Our target was a DUF5405 domain-containing protein from Erwiniaceae, possibly just one domain of it: MNVHYLDGSYKNTQRVVLPSTKIMIGELVHELIRERLCVNKCAMISRLLLRLENFTCPMEAIYYAEILNVFEQK

Our starting binder was a nanobody of 122 residues: EVQLVESGGGLVQPGRSLTLSCAASGFISGLLVMGWYRQAPGKQRELVALIGNTSADYADSVKGRFTISRDNAKNSIYLQMNSLRPEDTALYYCAKLVLGYTPSGPRAGLYWGQGTQVTVSS

Predicted structure:
Amino acid sequence: MNVHYLDGSYKNTQRVVLPSTKIMIGELVHELIRERLCVNKCAMISRLLLRLENFTCPMEAIYYAEILNVFEQK
Amino acid sequence: EVQLVESGGGLVQPGRSLTLSCAASGFISGLLVMGWYRQAPGKQRELVALIGNTSADYADSVKGRFTISRDNAKNSIYLQMNSLRPEDTALYYCAKLVLGYTPSGPRAGLYWGQGTQVTVSS
């Protein structure tokens, strides 16, 4: 399977870092804290995967994918 | 392997219309997001339109003029571009968001086509 990841794709958009990604990360952290869950990489990835399955508009999916790839870089 | 083939570009006068097509092959299961990006000379590639399962999003600069649509039977998406302006001149790329699972974790990525040139000039 020839899958191009956003951070390593042949023709990506040069690190689509939108002003709202910091806010979206903060919202995910707030959700974890509110639910009394640990804030860690695995928890954030799980939340991003849920958002990728349940987005309301396709632009949200692009944002969640960008954030997911940031957490997967190490 | 996902392959994306764009077509429908050309030279047109301002105010006219074009329809771009993108045929996808080798679909893999996963995210159902496809769309159009464009890149003018000397500028960064920018989003034009995205289409998901039930809804679409547009860049502000094209709202009301461009319409994205999908034909699942043909594995194709289309971009209807009306009221074209010189600033719409760009290389237009079809893109598909794919979520892959690897032993090291999930990854998301955009697959791109080769692009089709749209030139709007009087």

The site was mostly helical. Target residues L49, F55, P58, I62 and A65 offered nonpolar surface, while target E53, N69 and E72 offered polar groups. All the structures and effects here came from computation, and none from experiment. Numbering runs sequentially along each chain, without an antibody scheme. Every swap was in the binder, and each design was built from and compared with the best so far, the parent.

## Design 1

We began with G52L in CDR2 and G109L and Y111D in CDR3. The starting nanobody could not be placed reliably on the target, so the old residues had no known partners. Predicted binding was weaker. The variant had no dependable placement either, leaving no contacts to explain why.

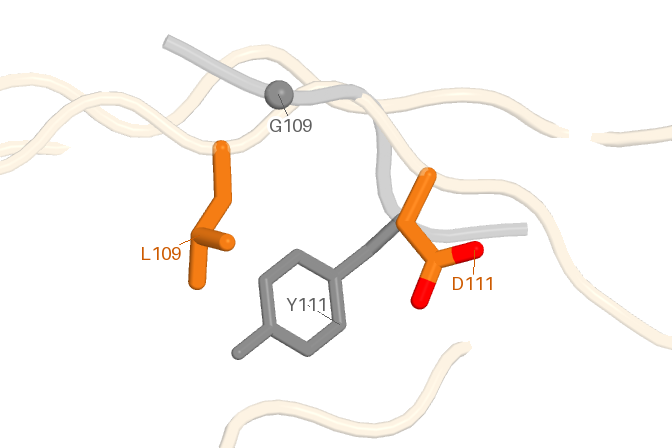
Y111D and G109L are overlaid, old side chains gray and new ones orange, with no target residue (blue in other close-ups) near enough to draw. Here and below, any dashes link polar atoms that lie close in one sampled model; the description keeps to bonds found in a majority of the models.

## Design 2

Next came V33N in CDR1, with L97W and L110Y in CDR3, all replacing aliphatic residues whose contacts were unknown. This was a poorer predicted binder. The added aromatic rings did not produce a settled pose.

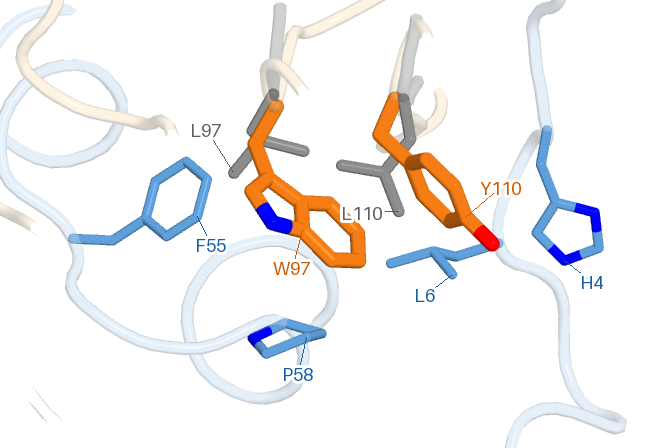
L97W and L110Y appear with target H4, L6, F55 and P58.

## Design 3

Y101V, G105L and P106E reworked CDR3, again with no old contacts to guide us. The modelled interaction stayed about the same, and the parent was kept. Replacing glycine and proline can change a loop's flexibility, but the placement remained uncertain.

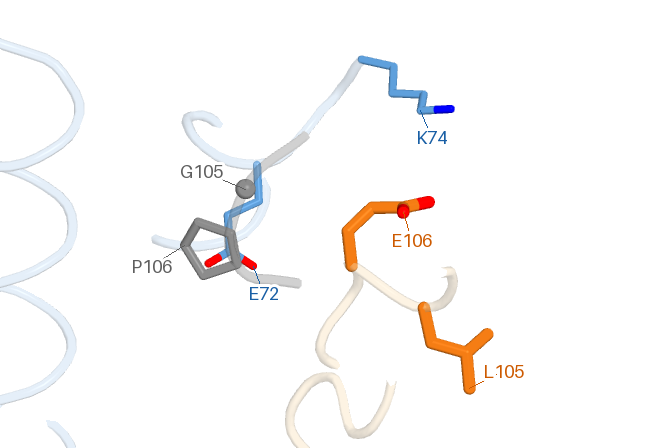
P106E and G105L are shown with target E72 and K74.

## Design 4

I28P put a proline into CDR1 of the unplaced parent, while G105A and L110H altered CDR3. Predicted binding was essentially unchanged. No clear pose emerged, and the swaps were dropped.

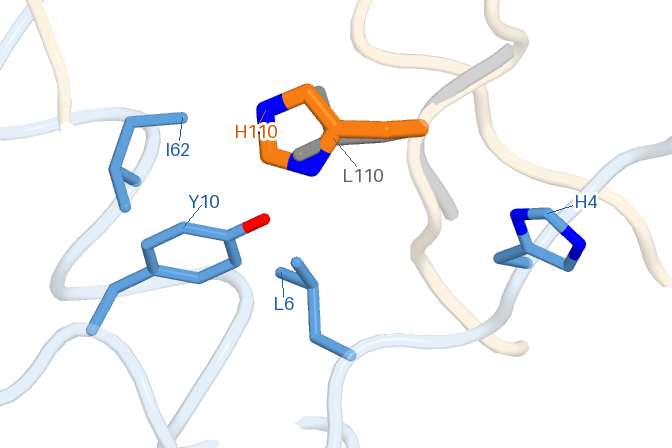
L110H is drawn with target H4, L6, Y10 and I62.

## Design 5

D57L in CDR2, with T102I and G109V in CDR3, added nonpolar side chains at positions with no known partners. The modelled interaction got weaker. Greasier loops were not enough to define a binding mode.

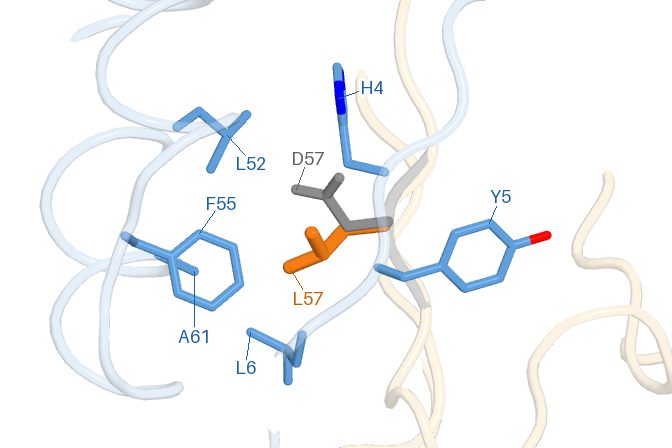
D57L appears with target residues including Y5, L6 and F55.

## Design 6

D57K, R107A and G109R rearranged the charges of CDR2 and CDR3, whose contacts were still undefined. The result was a poorer predicted binder. Without a trustworthy pose, we could not blame any particular charge.

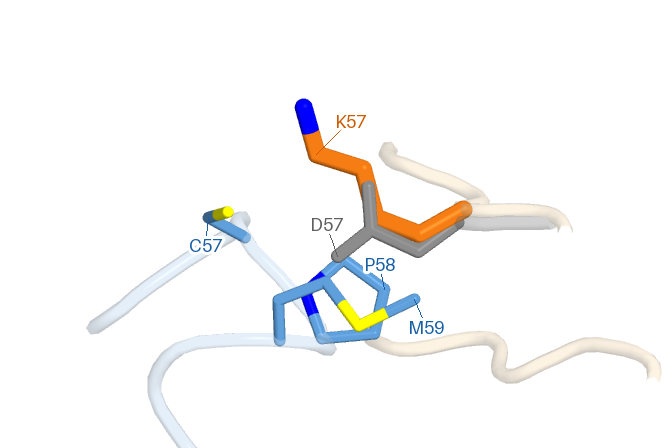
D57K is shown with target C57, P58 and M59.

## Design 7

T102A, G105D and A108W gave the same unplaced CDR3 an acid and a bulky ring. Predicted binding came out weaker. The geometry stayed unresolved, and so did the cause.

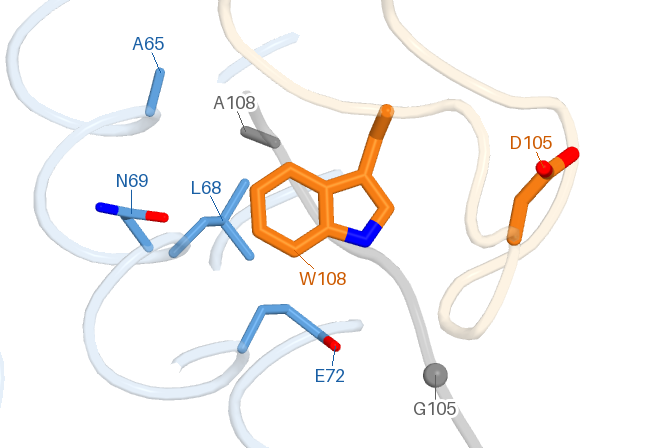
A108W and G105D are drawn with target A65, L68, N69 and E72.

## Design 8

L31T, D57E and L110D changed one residue in each CDR, none with established contacts. The modelled interaction weakened. There was again no reliable structure to interpret, and the starting nanobody remained the parent.

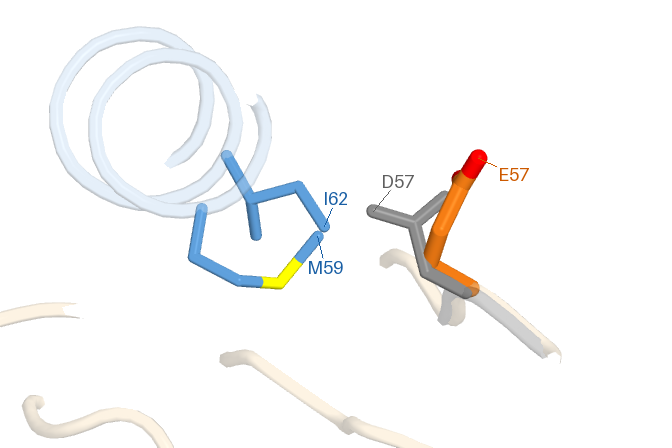
D57E appears with target M59 and I62.

## Design 9

G30R and L31T in CDR1 were combined with R107Y in CDR3, the old contacts still being unknown. This was a better predicted binder, and it became the parent.

Now we had a credible pose. Binder R30 formed a salt bridge with target E53, binder Y107 rested against target Y5, and binder T31 had no consistent partner. A charge pair from one loop and an aromatic contact from another may have fixed the orientation, though neither swap was tested alone.

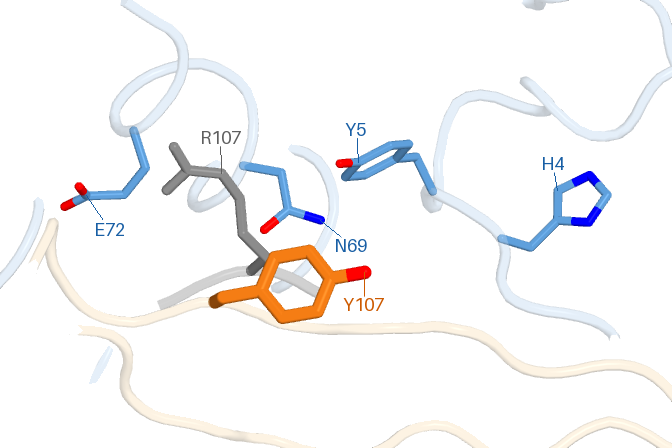
R107Y is shown with target H4, Y5, N69 and E72.

## Design 10

L32V, P106M and A108T all changed contact residues. Binder L32 had touched target F55, and binder P106 had lain against target L49, L68 and E72. Binder A108 had sat on target A65, with a backbone hydrogen bond to target N69.

Predicted binding was weaker, so the parent stayed. The pose became uncertain again. Perhaps threonine crowded the alanine's place, or losing proline loosened the loop, but the shorter valine could also have contributed.

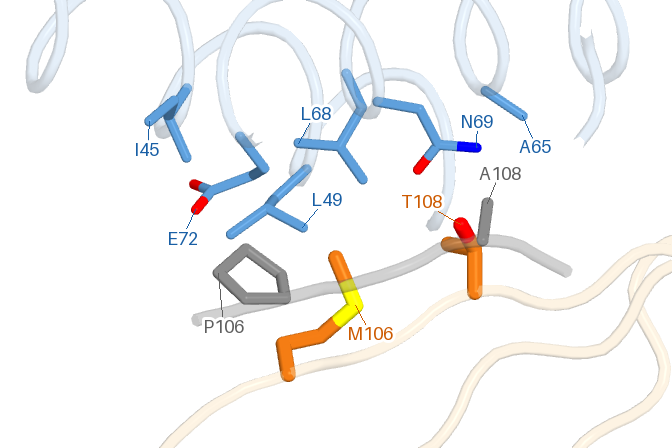
A108T and P106M are overlaid on the parent's pose, with target I45, L49, A65, L68, N69 and E72.

## Design 11

The swaps here were S29H, D57E and G109Y. Of the old residues, only D57 had steady contacts, touching target P58 and hydrogen bonding to the backbone of target M59. The modelled interaction got stronger, and all three were carried forward.

Binder E57 kept the contact with target P58 but not the hydrogen bond, while binder H29 and Y109 found no regular partners. The nanobody moved: its R30 now packed against target E53, and its L32 and L97 left target F55 and A61, respectively. The gain may have come from this reseating, since the swapped residues' contacts did not explain it.

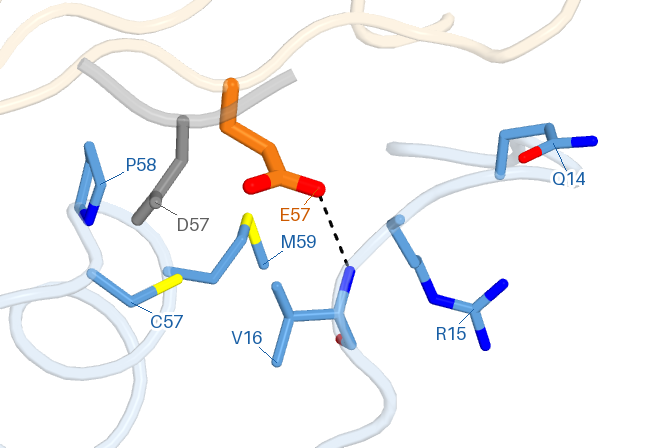
D57E is drawn with target residues including C57, P58 and M59.

## Design 12

Then came M34E, S55N and Y101R. Binder S55 had hydrogen bonded to the backbone of target T56, and the other two had made no lasting contact. Predicted binding was stronger, giving us a new parent.

Binder N55 preserved that bond, as an amide readily can, and neither new charge engaged the target consistently. As the pose adjusted, binder Y107 took over from binder P106 in packing against target E72. The benefit was probably indirect, and no single swap could claim it.

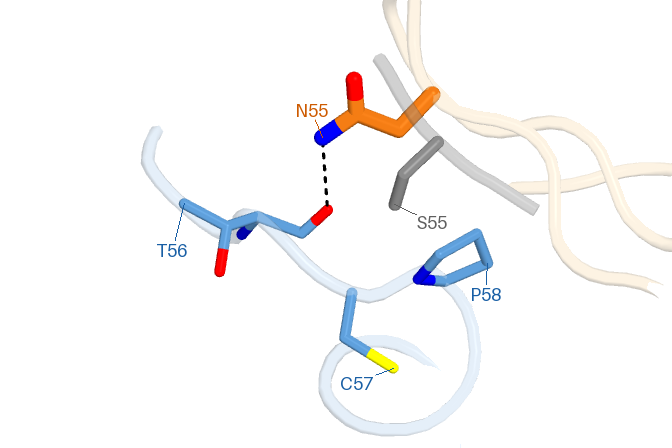
S55N appears with target T56, C57 and P58.

## Design 13

G105S, P106S and L110T placed small hydroxyl side chains in CDR3. Binder G105 had grazed target E72, binder P106 had packed against target I45, L49 and L68, and binder L110 had touched target M1. This made a poorer predicted binder, and it was set aside.

Binder S106 kept target L49 and gained a backbone hydrogen bond to target E72, but lost the other packing. Binder S105 only brushed target E72, and binder T110 had no steady partner. In this setting, the new bond may not have repaid the lost nonpolar contact.

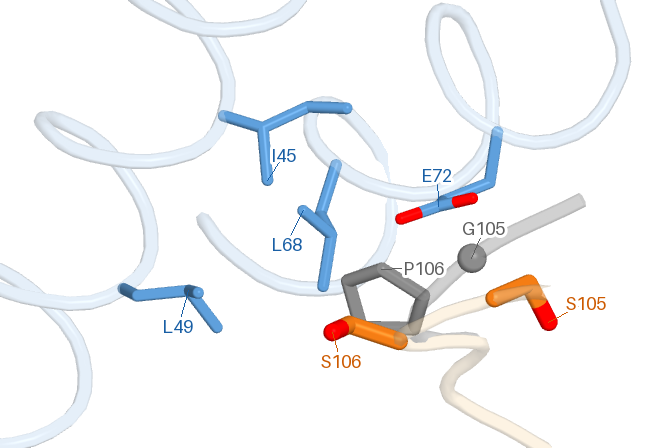
P106S and G105S are shown with target I45, L49, L68 and E72.

## Design 14

N53L, S104T and A108L came next. In the parent, N53 had leaned on target F55, S104 had hydrogen bonded to target E72, and A108 had met target A65 and N69. The modelled interaction got far weaker, and the parent stood.

The nanobody could no longer be placed with confidence. Tryptophan, threonine and now leucine at binder position 108 had all appeared in losing designs, suggesting little room beyond a methyl group where the loop met the helix. Each had come with other swaps, however.

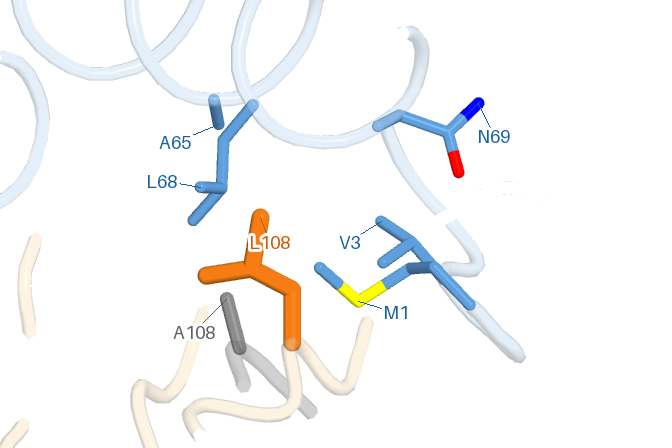
A108L is drawn with target M1, V3, A65, L68 and N69.

## Design 15

L50M, N53V and Y107F altered CDR2 and CDR3. Binder L50 had contacted target P58 and I62, binder N53 target F55, and binder Y107 target N69 and E72. Predicted binding was much weaker, and none of these swaps was kept.

In a shifted pose, binder M50 retained its partners and added target M59. But binder V53 scarcely reached target F55, and binder F107 lost target E72. Branched valine may have fitted the aromatic ring less well than a flat amide, and tyrosine's hydroxyl may have suited its polar surroundings.

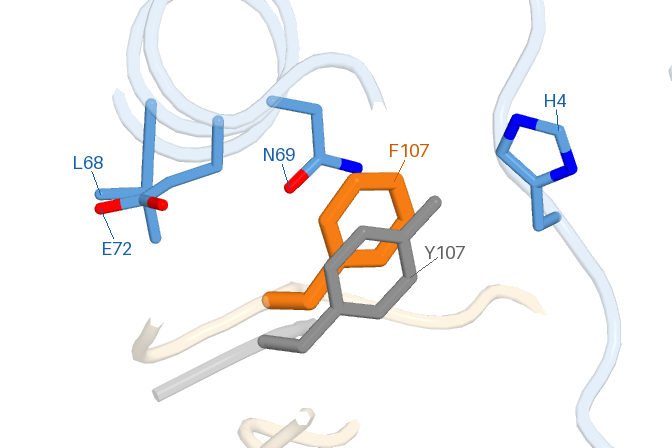
Y107F appears with target H4, L68, N69 and E72.

## Design 16

G100I and L110T were both in CDR3. Binder G100 had lacked a regular partner, while binder L110 had rested on target M1. The pair gave a better predicted binder, which became the parent.

Neither new residue contacted the target steadily. The pose moved, and binder V33, P106 and Y107 lost their packing with target F55, L68 and N69, respectively. The contacts did not explain this gain. Isoleucine might have restrained a flexible loop, but that was only a guess.

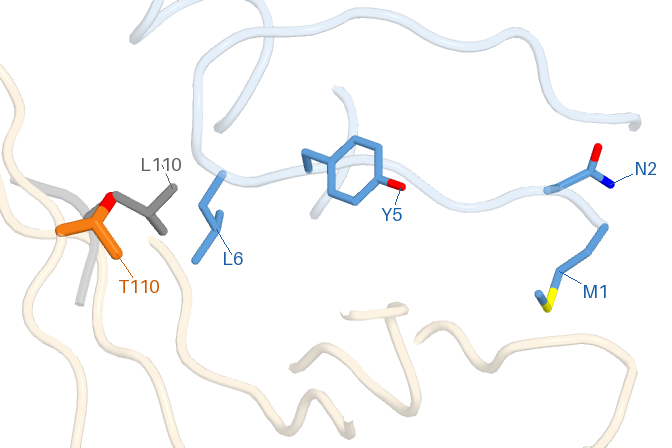
L110T is shown with target M1, N2, Y5 and L6.

## Design 17

E57V, A59Y and P106F followed. Binder E57 had lain along target C57, P58 and M59, binder A59 had no stable contact, and binder P106 had touched target I45 and L49. This was a far poorer predicted binder, so we kept the parent.

The nanobody shifted, bringing its V33 back to target F55. Binder V57 met target Y10 and P58, and binder Y59 just skimmed target S9. Binder F106 touched target I45 and E72, with a backbone hydrogen bond to the latter, but left target L49. Losing that leucine and the glutamate's longer reach may have outweighed the new contacts.

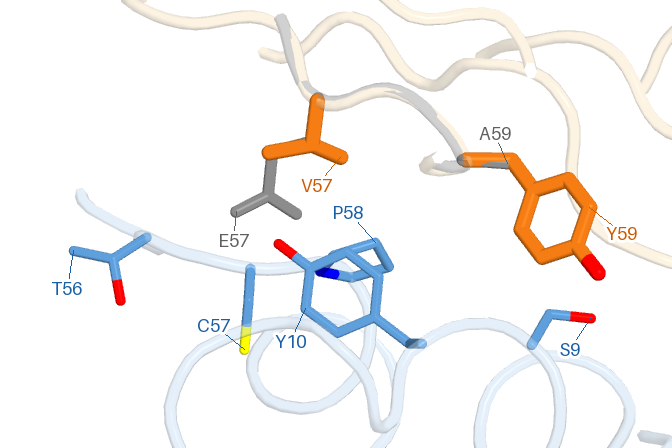
E57V and A59Y are drawn with target S9, Y10, T56, C57 and P58.

## Design 18

T54G in CDR2 accompanied G105S and P106S. Binder T54 and G105 had no consistent partners, and binder P106 still lay on target I45 and L49. The modelled interaction got stronger, and the swaps were kept.

Binder S105 now hydrogen bonded to target E72, as did the backbone of binder S106, which also held on to target L49. With a change in pose, binder R30 and V33 packed against target E53 and F55, respectively, and binder N53 bonded to the backbone of target E53. Binder Y107 left target E72.

This sequence differed from design 13 only by G100I and T54G. One or both apparently allowed a seating in which the same serines were more useful.

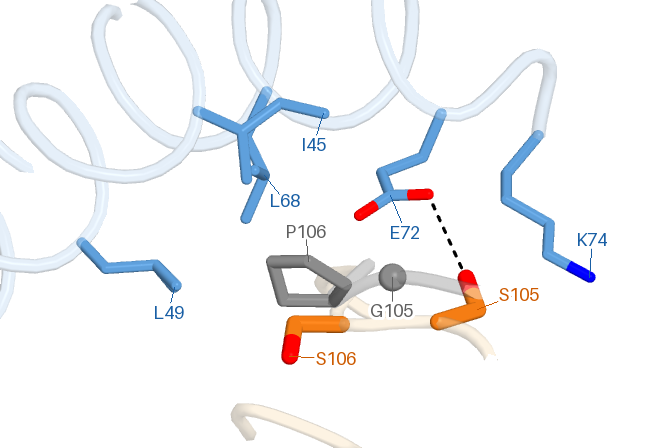
P106S and G105S appear with target I45, L49, L68, E72 and K74.

## What this target wanted

Design 18 was the best overall, a far better predicted binder than the start, with a confidently modelled interface: EVQLVESGGGLVQPGRSLTLSCAASGFIHRTLVEGWYRQAPGKQRELVALIGNGNAEYADSVKGRFTISRDNAKNSIYLQMNSLRPEDTALYYCAKLVLIRTPSSSYAYTYWGQGTQVTVSS

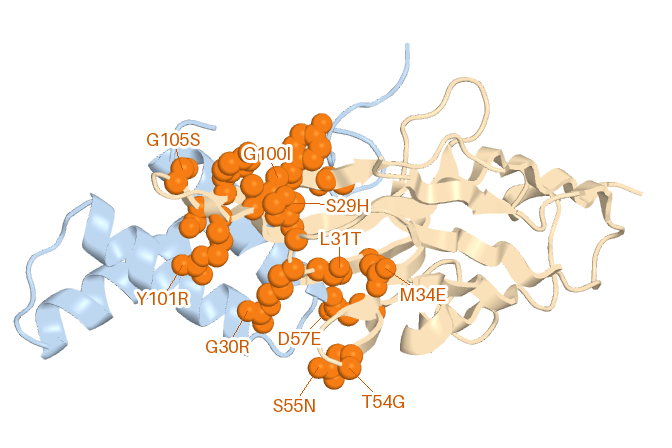
The whole complex shows the target in pale blue and the binder in pale orange, with side chains changed from the start as orange spheres.

The predictions favored nonpolar side chains against the target's nonpolar surface, and these were present from the start. Binder L32, V33, L50, L97 and L99 together covered target L49, L52, F55, P58, M59 and I62. The binder's framework aromatics joined in, Y37 on target L6 and W112 on target Y5 and L6.

Alongside that packing, they favored polar CDR2 side chains able to bond to the target's backbone: binder N53 to target E53 and F55, binder N55 to target T56, and binder E57 to target M59. In CDR3 they favored small residues, with binder S105 and S106 bonding to target E72, and binder A108 fitting against target A65 while its backbone bonded to target N69. Longer side chains completed the interface, binder R30 against target E53 and binder Y107 against target K74.

The predictions argued against enlarging binder position 108, putting aliphatic residues at binder 53 or 57, or placing bulky nonpolar ones at binder 106. Because swaps always came in groups, these remained inferences, and the serines showed that the same swap could fare differently in another sequence.